# Replacements in an antibody Fv against a DUF1330 protein

The target was a DUF1330 domain-containing protein from Reichenbachiella sp.

Target sequence: MEKVILVVLATINPLEKEAANHYMTQANEMFKSVGAKPLYKYPLEKQFIGKLNIQMTAAIEFPNQKSFDAVFESEAYQQLIPDREKGFSFLNAYISKPAAK

Starting Fv, with heavy (HC) and light (LC) chains each numbered sequentially: VH: EVQLVQSGAEVKKPGASVKVSCKASGYTDIYANLHWVRQAPGQGLEWMGRIKIYRGRTNYAQKFQGRVTMTRDTSISTAYMELSRLRSDDTAVYYCARGALSYWGQGTLVTVSS VL: QSVLTQPPSVSEAPRQRVTISCSGSSSNIGGNYVHWYQQLPGKAPKLLIYYNSRRAAGVSDRFSGSKSGTSASLAISGLQSEDEADYYCAAYDSSLDAIVFGGGTKLTVL

Folding the sequences together gives this model.
């Protein structure tokens, strides 16, 4: 089964840190429950080139598409969406695959 | 800034079908549920079902099983609800709503009259 | 015959406090989050309270929600004429695999 990579670019809404923290905590528990593993998580200290102001980036590896769907289609995840939308002033997420060898 | 824009009001005769559209703009969330909720005149909110946009999986309220079909076209960020064999008590405003019912479309009035 | 039970109407004088109840079961309110919606006349419903007690963005702190067991409550303090609306509770019901609503409560301020 081919692994699935979730790539996230985000900025926490500083007025809604509780919502952002609740979302991240609960989402990470769901990721862990299906065997997903963090590949990296970095704060972005200084914008080098570009216009988009992003403050963090992360990647999470899921064992397969089934495990990814099991998280993101679940009612438990759907109920986190209000905090995701309130807690982040910017959030983009991308579905990718491991790099070719 | 999620916006859900629905198709316009419709007048139908009993026995016909209606298909209401709901276009999402301003934000992509392909795994968010899209729900359909209706409200007959002077009545409360009634959940009809939901579609999981990315995979197209549906779940319908038992009352509408066999009469409702929910679909989507992900290429234009649009979901559809089709209700068949209409009768006068299907007269209602039909809403789409995204996620945990966090964002709602403006509603589509469907009037069923002979 | 809504799955969740709300009083059909409540009323109270301006600047006073009112509470709207919502009663359900272990398969809905007892095990799942309760959300509250405000519907002004002629408008789509608007999310007021999610996760039992959290206010949606832009919602006044005069609105508060709580949950105990299989019941939930929306409280509105400092009542104003613009609070006149219908209010609905909602929750996921795990036995039905469905969203269930209360029947709605008409709030009158006077």
């Amino acid at each position: 089964m081919e692994k699935v990579i979730l790539v996230v670019l985000a900025t926490i809404n500083p007025l809604e840190k509780e919502a952002a923290n609740h979302y991240m905590t609960q989402a990470n528990e769901m990721f862990k429950s299906v065997g997903a593993k963090p590949l990296y998580k970095y704060p972005l200290e200084k914008q080098f080139i570009g216009k988009l102001n992003i403050q963090m980036t992360a990647a999470i590896e899921f064992p397969n598409q089934k495990s990814f769907d099991a998280v993101f289609e679940s009612e438990a995840y759907q109920q986190l969406i209000p905090d995701r939308e309130k807690g982040f002033s910017f959030l983009n997420a991308y579905i990718s695959k491991p790099a070719a060898k | 800034e999620v916006q859900l824009v629905q198709s316009g009001a419709e007048v139908k005769k009993p026995g016909a079908s209606v298909k209401v559209s709901c276009k999402a703009s301003g934000y992509t969330d392909i795994y968010a549920n899209l729900h359909w909720v209706r409200q007959a005149p002077g009545q409360g909110l009634e959940w009809m079902g939901r579609i999981k946009i990315y995979r197209g999986r549906t779940n319908y309220a038992q009352k509408f099983q066999g009469r409702v079909t929910m679909t989507r076209d992900t290429s234009i960020s649009t979901a559809y609800m089709e209700l068949s064999r209409l009768r006068s008590d299907d007269t209602a405003v039909y809403y789409c709503a995204r996620g945990a019912l966090s964002y709602w479309g403006q509603g589509t009035l469907v009037t069923v009259s002979s | 015959q809504s799955v969740l039970t709300q009083p059909p109407s409540v009323s109270e004088a301006p600047r006073q406090r009112v509470t709207i109840s919502c009663s359900g079961s272990s398969s809905n309110i007892g095990g799942n989050y309760v959300h509250w919606y405000q519907q002004l006349p002629g408008k789509a419903p608007k999310l007021l309270i999610y996760y039992n007690s959290r206010r949606a963005a832009g919602v006044s702190d005069r609105f508060s929600g709580s949950k105990s067991g299989t019941s939930a409550s929306l409280a509105i303090s400092g009542l104003q004429s613009e609070d006149e609306a219908d209010y609905y509770c909602a929750a996921y019901d795990s036995s039905l695999d469905a969203i269930v609503f209360g029947g709605g409560t008409k709030l009158t301020v006077l």

All structures and binding outcomes here came from computation, and none was measured.

## 1. HC Y31L and LC Y50T

HC Tyr31, in CDR-H1, lay against target Phe68 and Phe72 and hydrogen-bonded to Gln65 and Asp69, while framework LC Tyr50 bonded to target Asp83. The mutant scored below the starting design, which remained the incumbent. Leucine retained target Phe72, but threonine only grazed Pro82. Lost hydrogen bonds at either site could have been responsible.

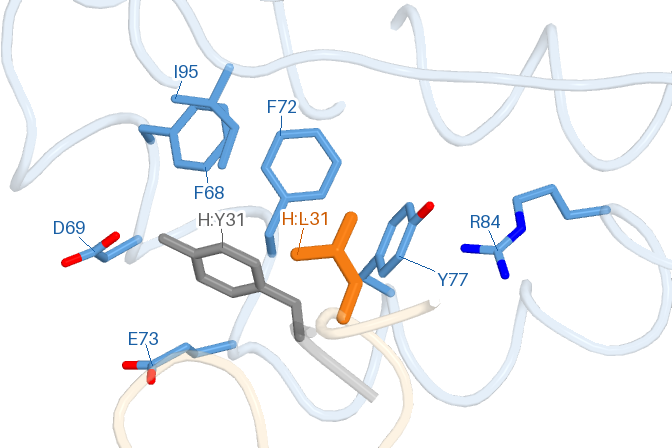
HC Y31L near target Phe68, Asp69 and Phe72, with the old side chain gray, the new one orange and target residues blue. Here and below, any dashes link polar atoms that lie close in one sampled model; some don't hold up in repeat predictions, and the text doesn't count them.

## 2. LC R54L and LC Y92R

LC Arg54, in CDR-L2, formed salt bridges with target Glu18 and Asp83, and LC Tyr92, in CDR-L3, rested on target Glu75. This pair scored below the incumbent and was dropped. Both new side chains made only glancing contact, so charge pairing was probably surrendered without a useful substitute at target Glu75.

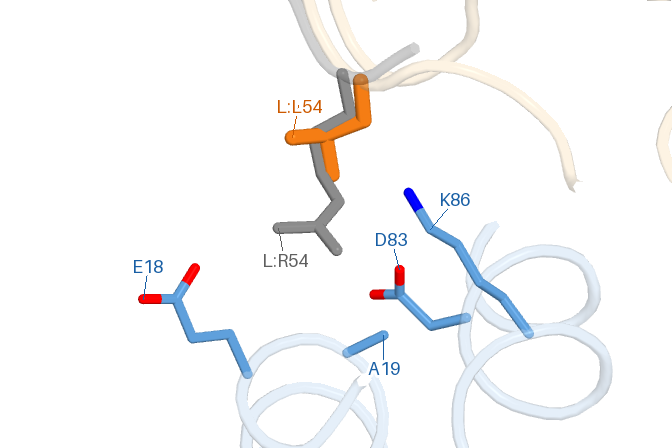
LC R54L near target Glu18 and Asp83.

## 3. HC D29Y and HC R98E

HC Asp29 (CDR-H1) paired with target Arg84, and HC Arg98 (CDR-H3) with target Glu85, though each also sat near a like charge. The mutant scored level with the incumbent, which stayed. Glutamate made no lasting contact, while tyrosine reached target Tyr77, Ile81 and the Phe72 backbone. New packing and reduced repulsion may have offset the lost bridges.

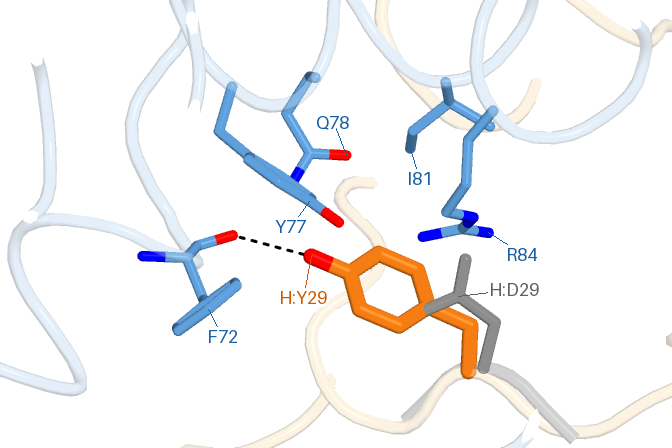
HC D29Y near target Tyr77, Ile81 and Arg84.

## 4. HC G99A

HC Gly99, in CDR-H3, brushed target Gln78 and Ile81. Alanine scored about the same and was not kept. It only skimmed target Ile81 and Pro82, apparently adding little packing in this setting.

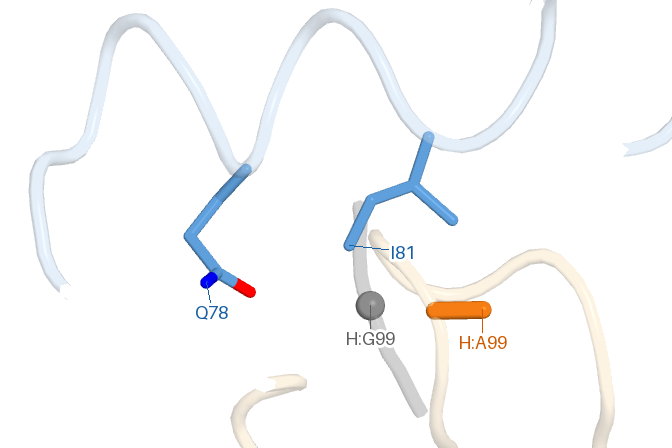
HC G99A near target Gln78 and Ile81.

## 5. HC G99A and LC S53N

The same replacement beside target Ile81 came with one at LC Ser53, a CDR-L2 residue without stable target contact. The result was a tie, leaving the incumbent in place. Alanine again grazed target Ile81, and asparagine found no partner.

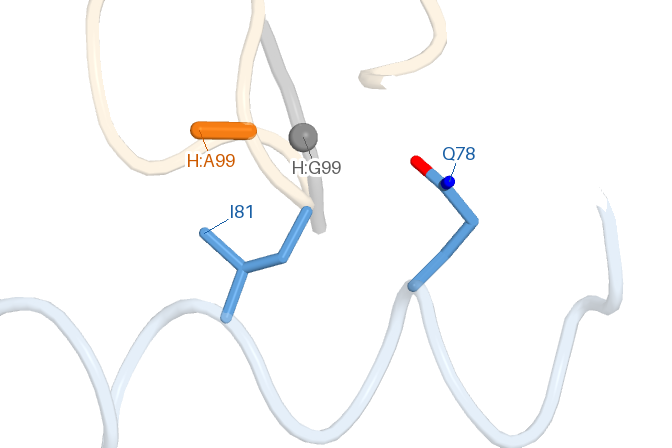
HC G99A beside target Gln78 and Ile81.

## 6. HC N33H and HC S102D

HC Asn33 (CDR-H1) met target Gln78 through packing and a backbone hydrogen bond, and HC Ser102 (CDR-H3) lightly touched target Pro82. The mutant scored above the incumbent and replaced it. Histidine preserved the old contacts and added hydrogen bonds to target Glu75 and the Glu73 backbone. Aspartate settled against target Pro82, albeit near acidic Glu85. The imidazole's extra bonds plausibly helped, but the two contributions were not separated.

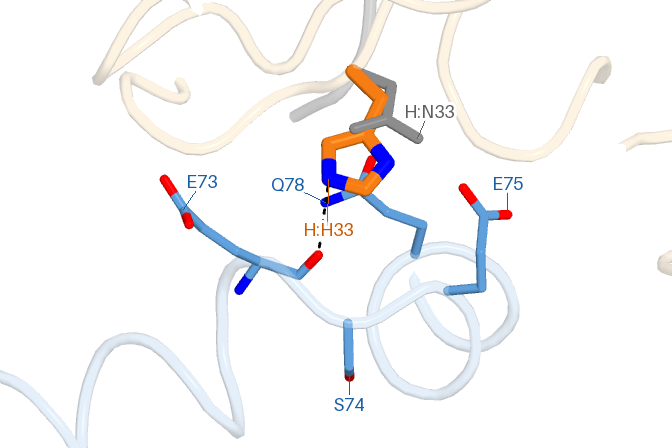
HC N33H near target Glu73, Glu75 and Gln78.

## 7. HC Y31L and LC Y51T

HC Tyr31 still bonded to target Gln65 and Asp69. LC Tyr51, in CDR-L2, leaned on target His22 and bonded to the backbone at Gln79, Leu80 and Asp83. This mutant scored on a par with the incumbent and was set aside. Leucine kept target Phe68 and Phe72, whereas threonine scarcely reached Gln79. The contacts did not explain why such losses were tolerated.

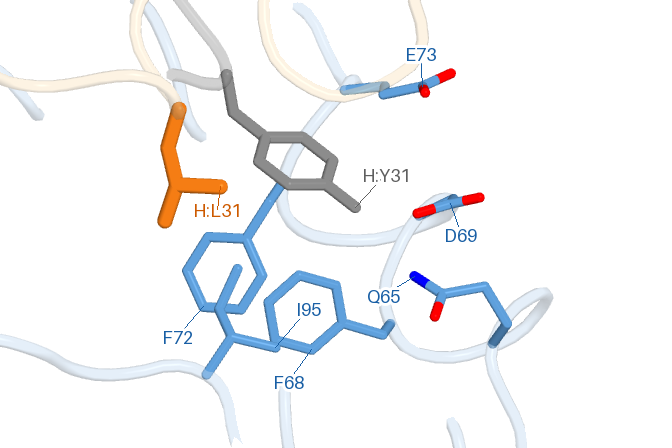
HC Y31L near target Gln65, Phe68, Asp69 and Phe72.

## 8. HC R57F and HC Y103L

HC Arg57 (CDR-H2) formed a salt bridge with target Glu73, and HC Tyr103 (CDR-H3) grazed target Glu85. Mutant and incumbent scored alike, so neither replacement was retained. Neither new residue engaged the target, suggesting that this bridge was dispensable here.

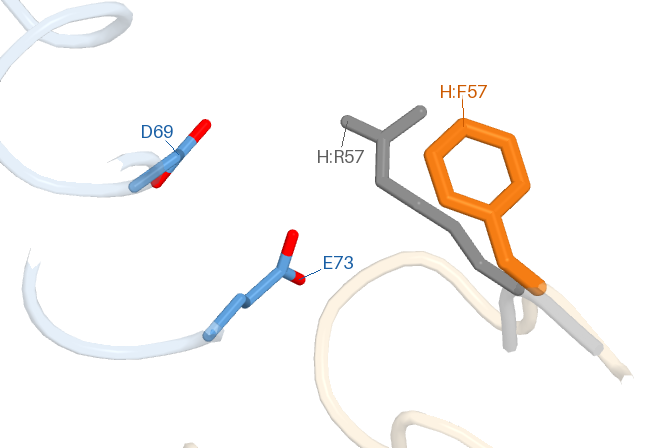
HC R57F near target Asp69 and Glu73.

## 9. HC R50Y and HC R55K

In CDR-H2, HC Arg50 paired with target Glu75, while HC Arg55 paired with target Asp69 and lay along it and Glu73. The mutant scored below the incumbent and was discarded. Lysine kept the salt bridge without the packing, and tyrosine lost contact. This acidic surface probably suited arginine better at one or both positions.

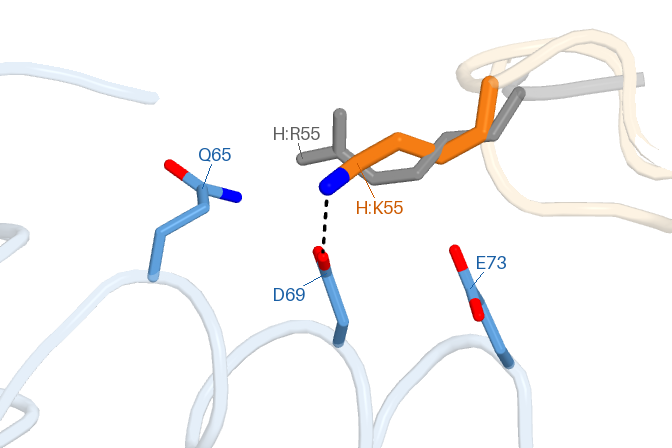
HC R55K near target Gln65, Asp69 and Glu73.

## 10. LC Y51H

LC Tyr51 spanned target His22, Gln79 and Asp83. Histidine scored even with the incumbent, and tyrosine stayed. The smaller ring rested on target Leu80 and hydrogen-bonded to Asp83 and the Gln79 backbone, apparently doing a comparable job.

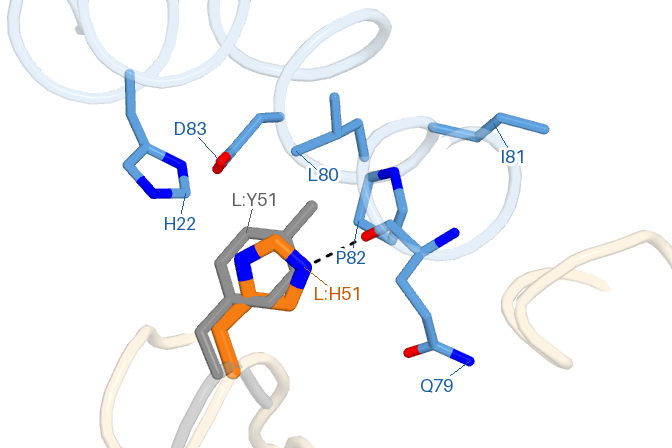
LC Y51H near target His22, Gln79, Leu80 and Asp83.

## 11. HC I53S

HC Ile53, in CDR-H2, had no persistent target contact. Scoring above the incumbent, this mutant was carried forward. Serine packed against target Glu73 and hydrogen-bonded to it, while HC Arg57 gained a bridge to target Asp69. A small hydroxyl side chain likely suited the nearby carboxylate better than a branched hydrocarbon did.

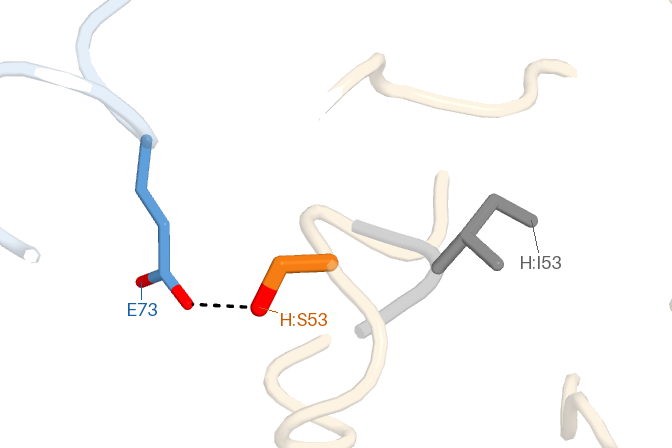
HC I53S beside target Glu73.

## 12. HC Y54F and HC R98E

HC Tyr54 (CDR-H2) had no regular target partner, and HC Arg98 paired with target Glu85 close to Arg84. The pair scored about level and was not adopted. Neither new residue held a contact. Losing an attraction and a repulsion together may again have evened out.

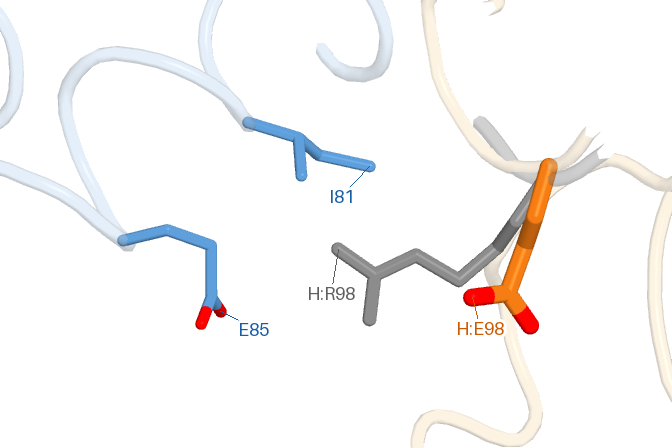
HC R98E near target Ile81 and Glu85.

## 13. HC L34Q and HC G99A

HC Leu34, in CDR-H1, made no sustained target contact, and HC Gly99 still brushed target Gln78 and Ile81. The combination scored above the incumbent and took its place. Alanine now packed against target Ile81, although glutamine stayed off the interface. Because alanine had been neutral earlier, glutamine or the intervening replacements may have helped seat it.

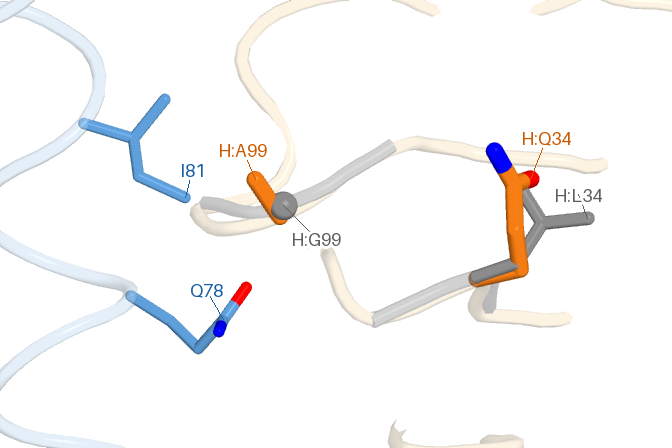
HC G99A and HC L34Q with target Gln78 and Ile81.

## 14. LC I99V

LC Ile99, in CDR-L3, just reached target Glu75. Valine scored much the same, so isoleucine remained. The shorter side chain lost that marginal contact, which presumably mattered little.

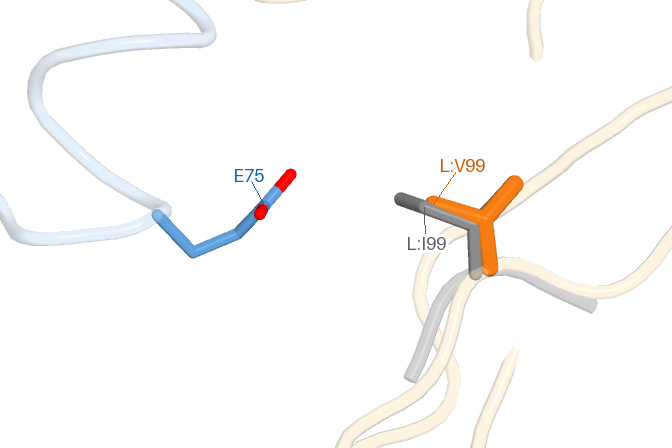
LC I99V near target Glu75.

## 15. HC H33N and HC D102S

These replacements restored the starting residues. HC His33 bonded to the target Glu73 backbone and lay against Gln78, while HC Asp102 skimmed target Ile81 and Pro82. The reversal scored far below the incumbent and was rejected. Asparagine kept target Gln78 but lost Glu73, as did HC Ser53. Histidine may thus have supported a shared network around that glutamate, although both positions again changed together.

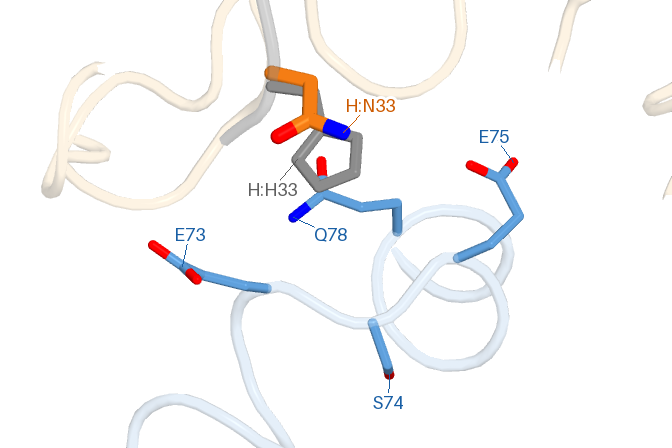
HC H33N near target Glu73, Glu75 and Gln78.

## 16. HC R55N and HC R57Y

HC Arg55 and HC Arg57 formed salt bridges with target Asp69 and Glu73, respectively. The mutant scored far below the incumbent, which stood. Both neutral residues disengaged, and the links from HC Arg50 to target Glu75 and from HC Ser53 to target Glu73 lost their salt bridge and hydrogen bond. Since HC Arg57 had been expendable in mutant 8, HC Arg55 or the combined charge probably mattered more, though the background differed.

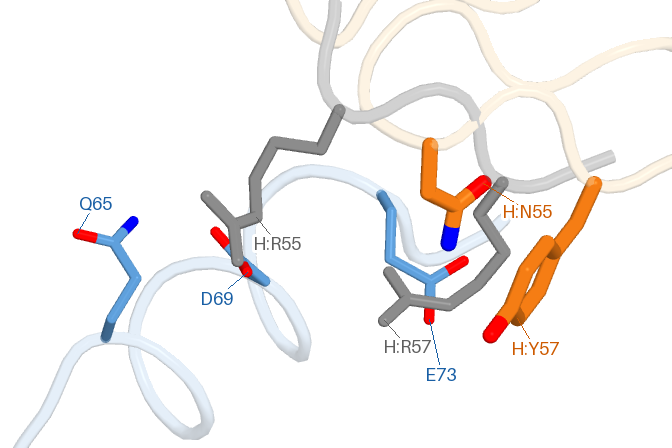
HC R55N and HC R57Y near target Gln65, Asp69 and Glu73.

## 17. HC Y31L

HC Tyr31 now contacted target Ile95 as well as Phe68, Phe72 and Glu73, and still bonded to Gln65 and Asp69. Alone, the replacement scored far below the incumbent and was not kept. Only its backbone hydrogen bond to target Gln78 survived. Tyrosine probably fitted by offering both a ring for the hydrophobic patch and a hydroxyl for its polar rim. The cost seemed to depend on context, since leucine had kept both target phenylalanines in the neutral mutant 7.

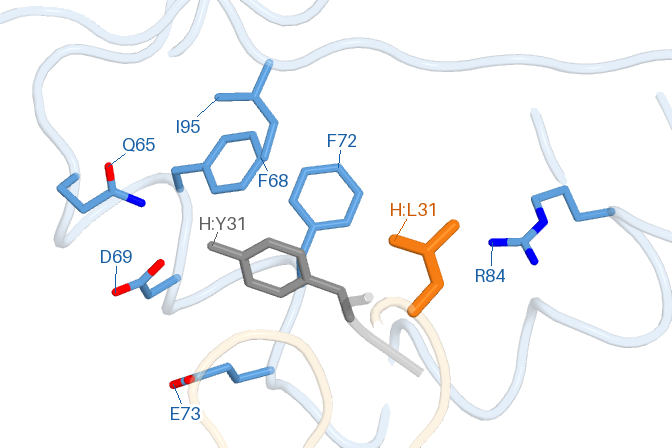
HC Y31L near target Gln65, Phe68, Asp69, Phe72 and Ile95.

## The final design and what the predictions favored

Mutant 13 was the overall best, carrying HC N33H, L34Q, I53S, G99A and S102D with an unchanged LC. It scored far above the start, with a confidently predicted interface.

Final sequence: VH: EVQLVQSGAEVKKPGASVKVSCKASGYTDIYAHQHWVRQAPGQGLEWMGRIKSYRGRTNYAQKFQGRVTMTRDTSISTAYMELSRLRSDDTAVYYCARAALDYWGQGTLVTVSS VL: QSVLTQPPSVSEAPRQRVTISCSGSSSNIGGNYVHWYQQLPGKAPKLLIYYNSRRAAGVSDRFSGSKSGTSASLAISGLQSEDEADYYCAAYDSSLDAIVFGGGTKLTVL

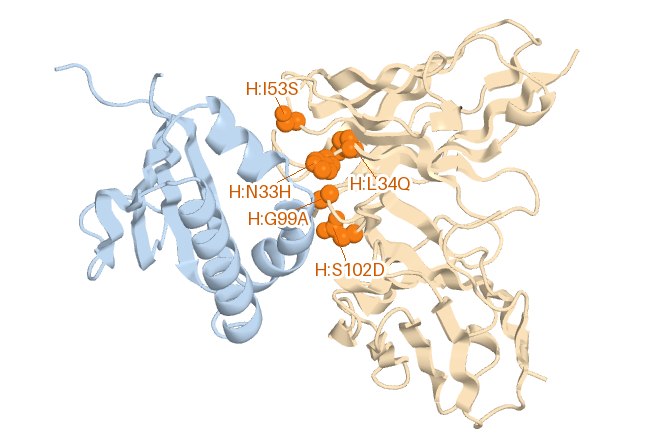
The final complex, with the target pale blue, the binder pale orange and side chains that differ from the start as orange spheres.

The predictions favored tyrosine at HC 31, against target Phe68, Phe72 and Ile95. Along the acidic stretch of target Asp69, Glu73 and Glu75, they favored hydrogen-bond donors and positive charge: HC His33, HC Ser53 and arginines at HC 50, 55 and 57. Only serine's gain was isolated, since HC His33 came with HC Asp102, and the small HC Ala99, against target Ile81, came with HC Gln34.

On the LC, the preferred design kept Tyr50 and Arg54 facing target Asp83, and LC Tyr92 on target Glu75, though each was tested only in a pair. LC 51 accepted either tyrosine or histidine. The changes most worth avoiding in the final design were leucine at HC 31, neutral residues at both HC 55 and 57, and joint reversal of HC 33 and 102.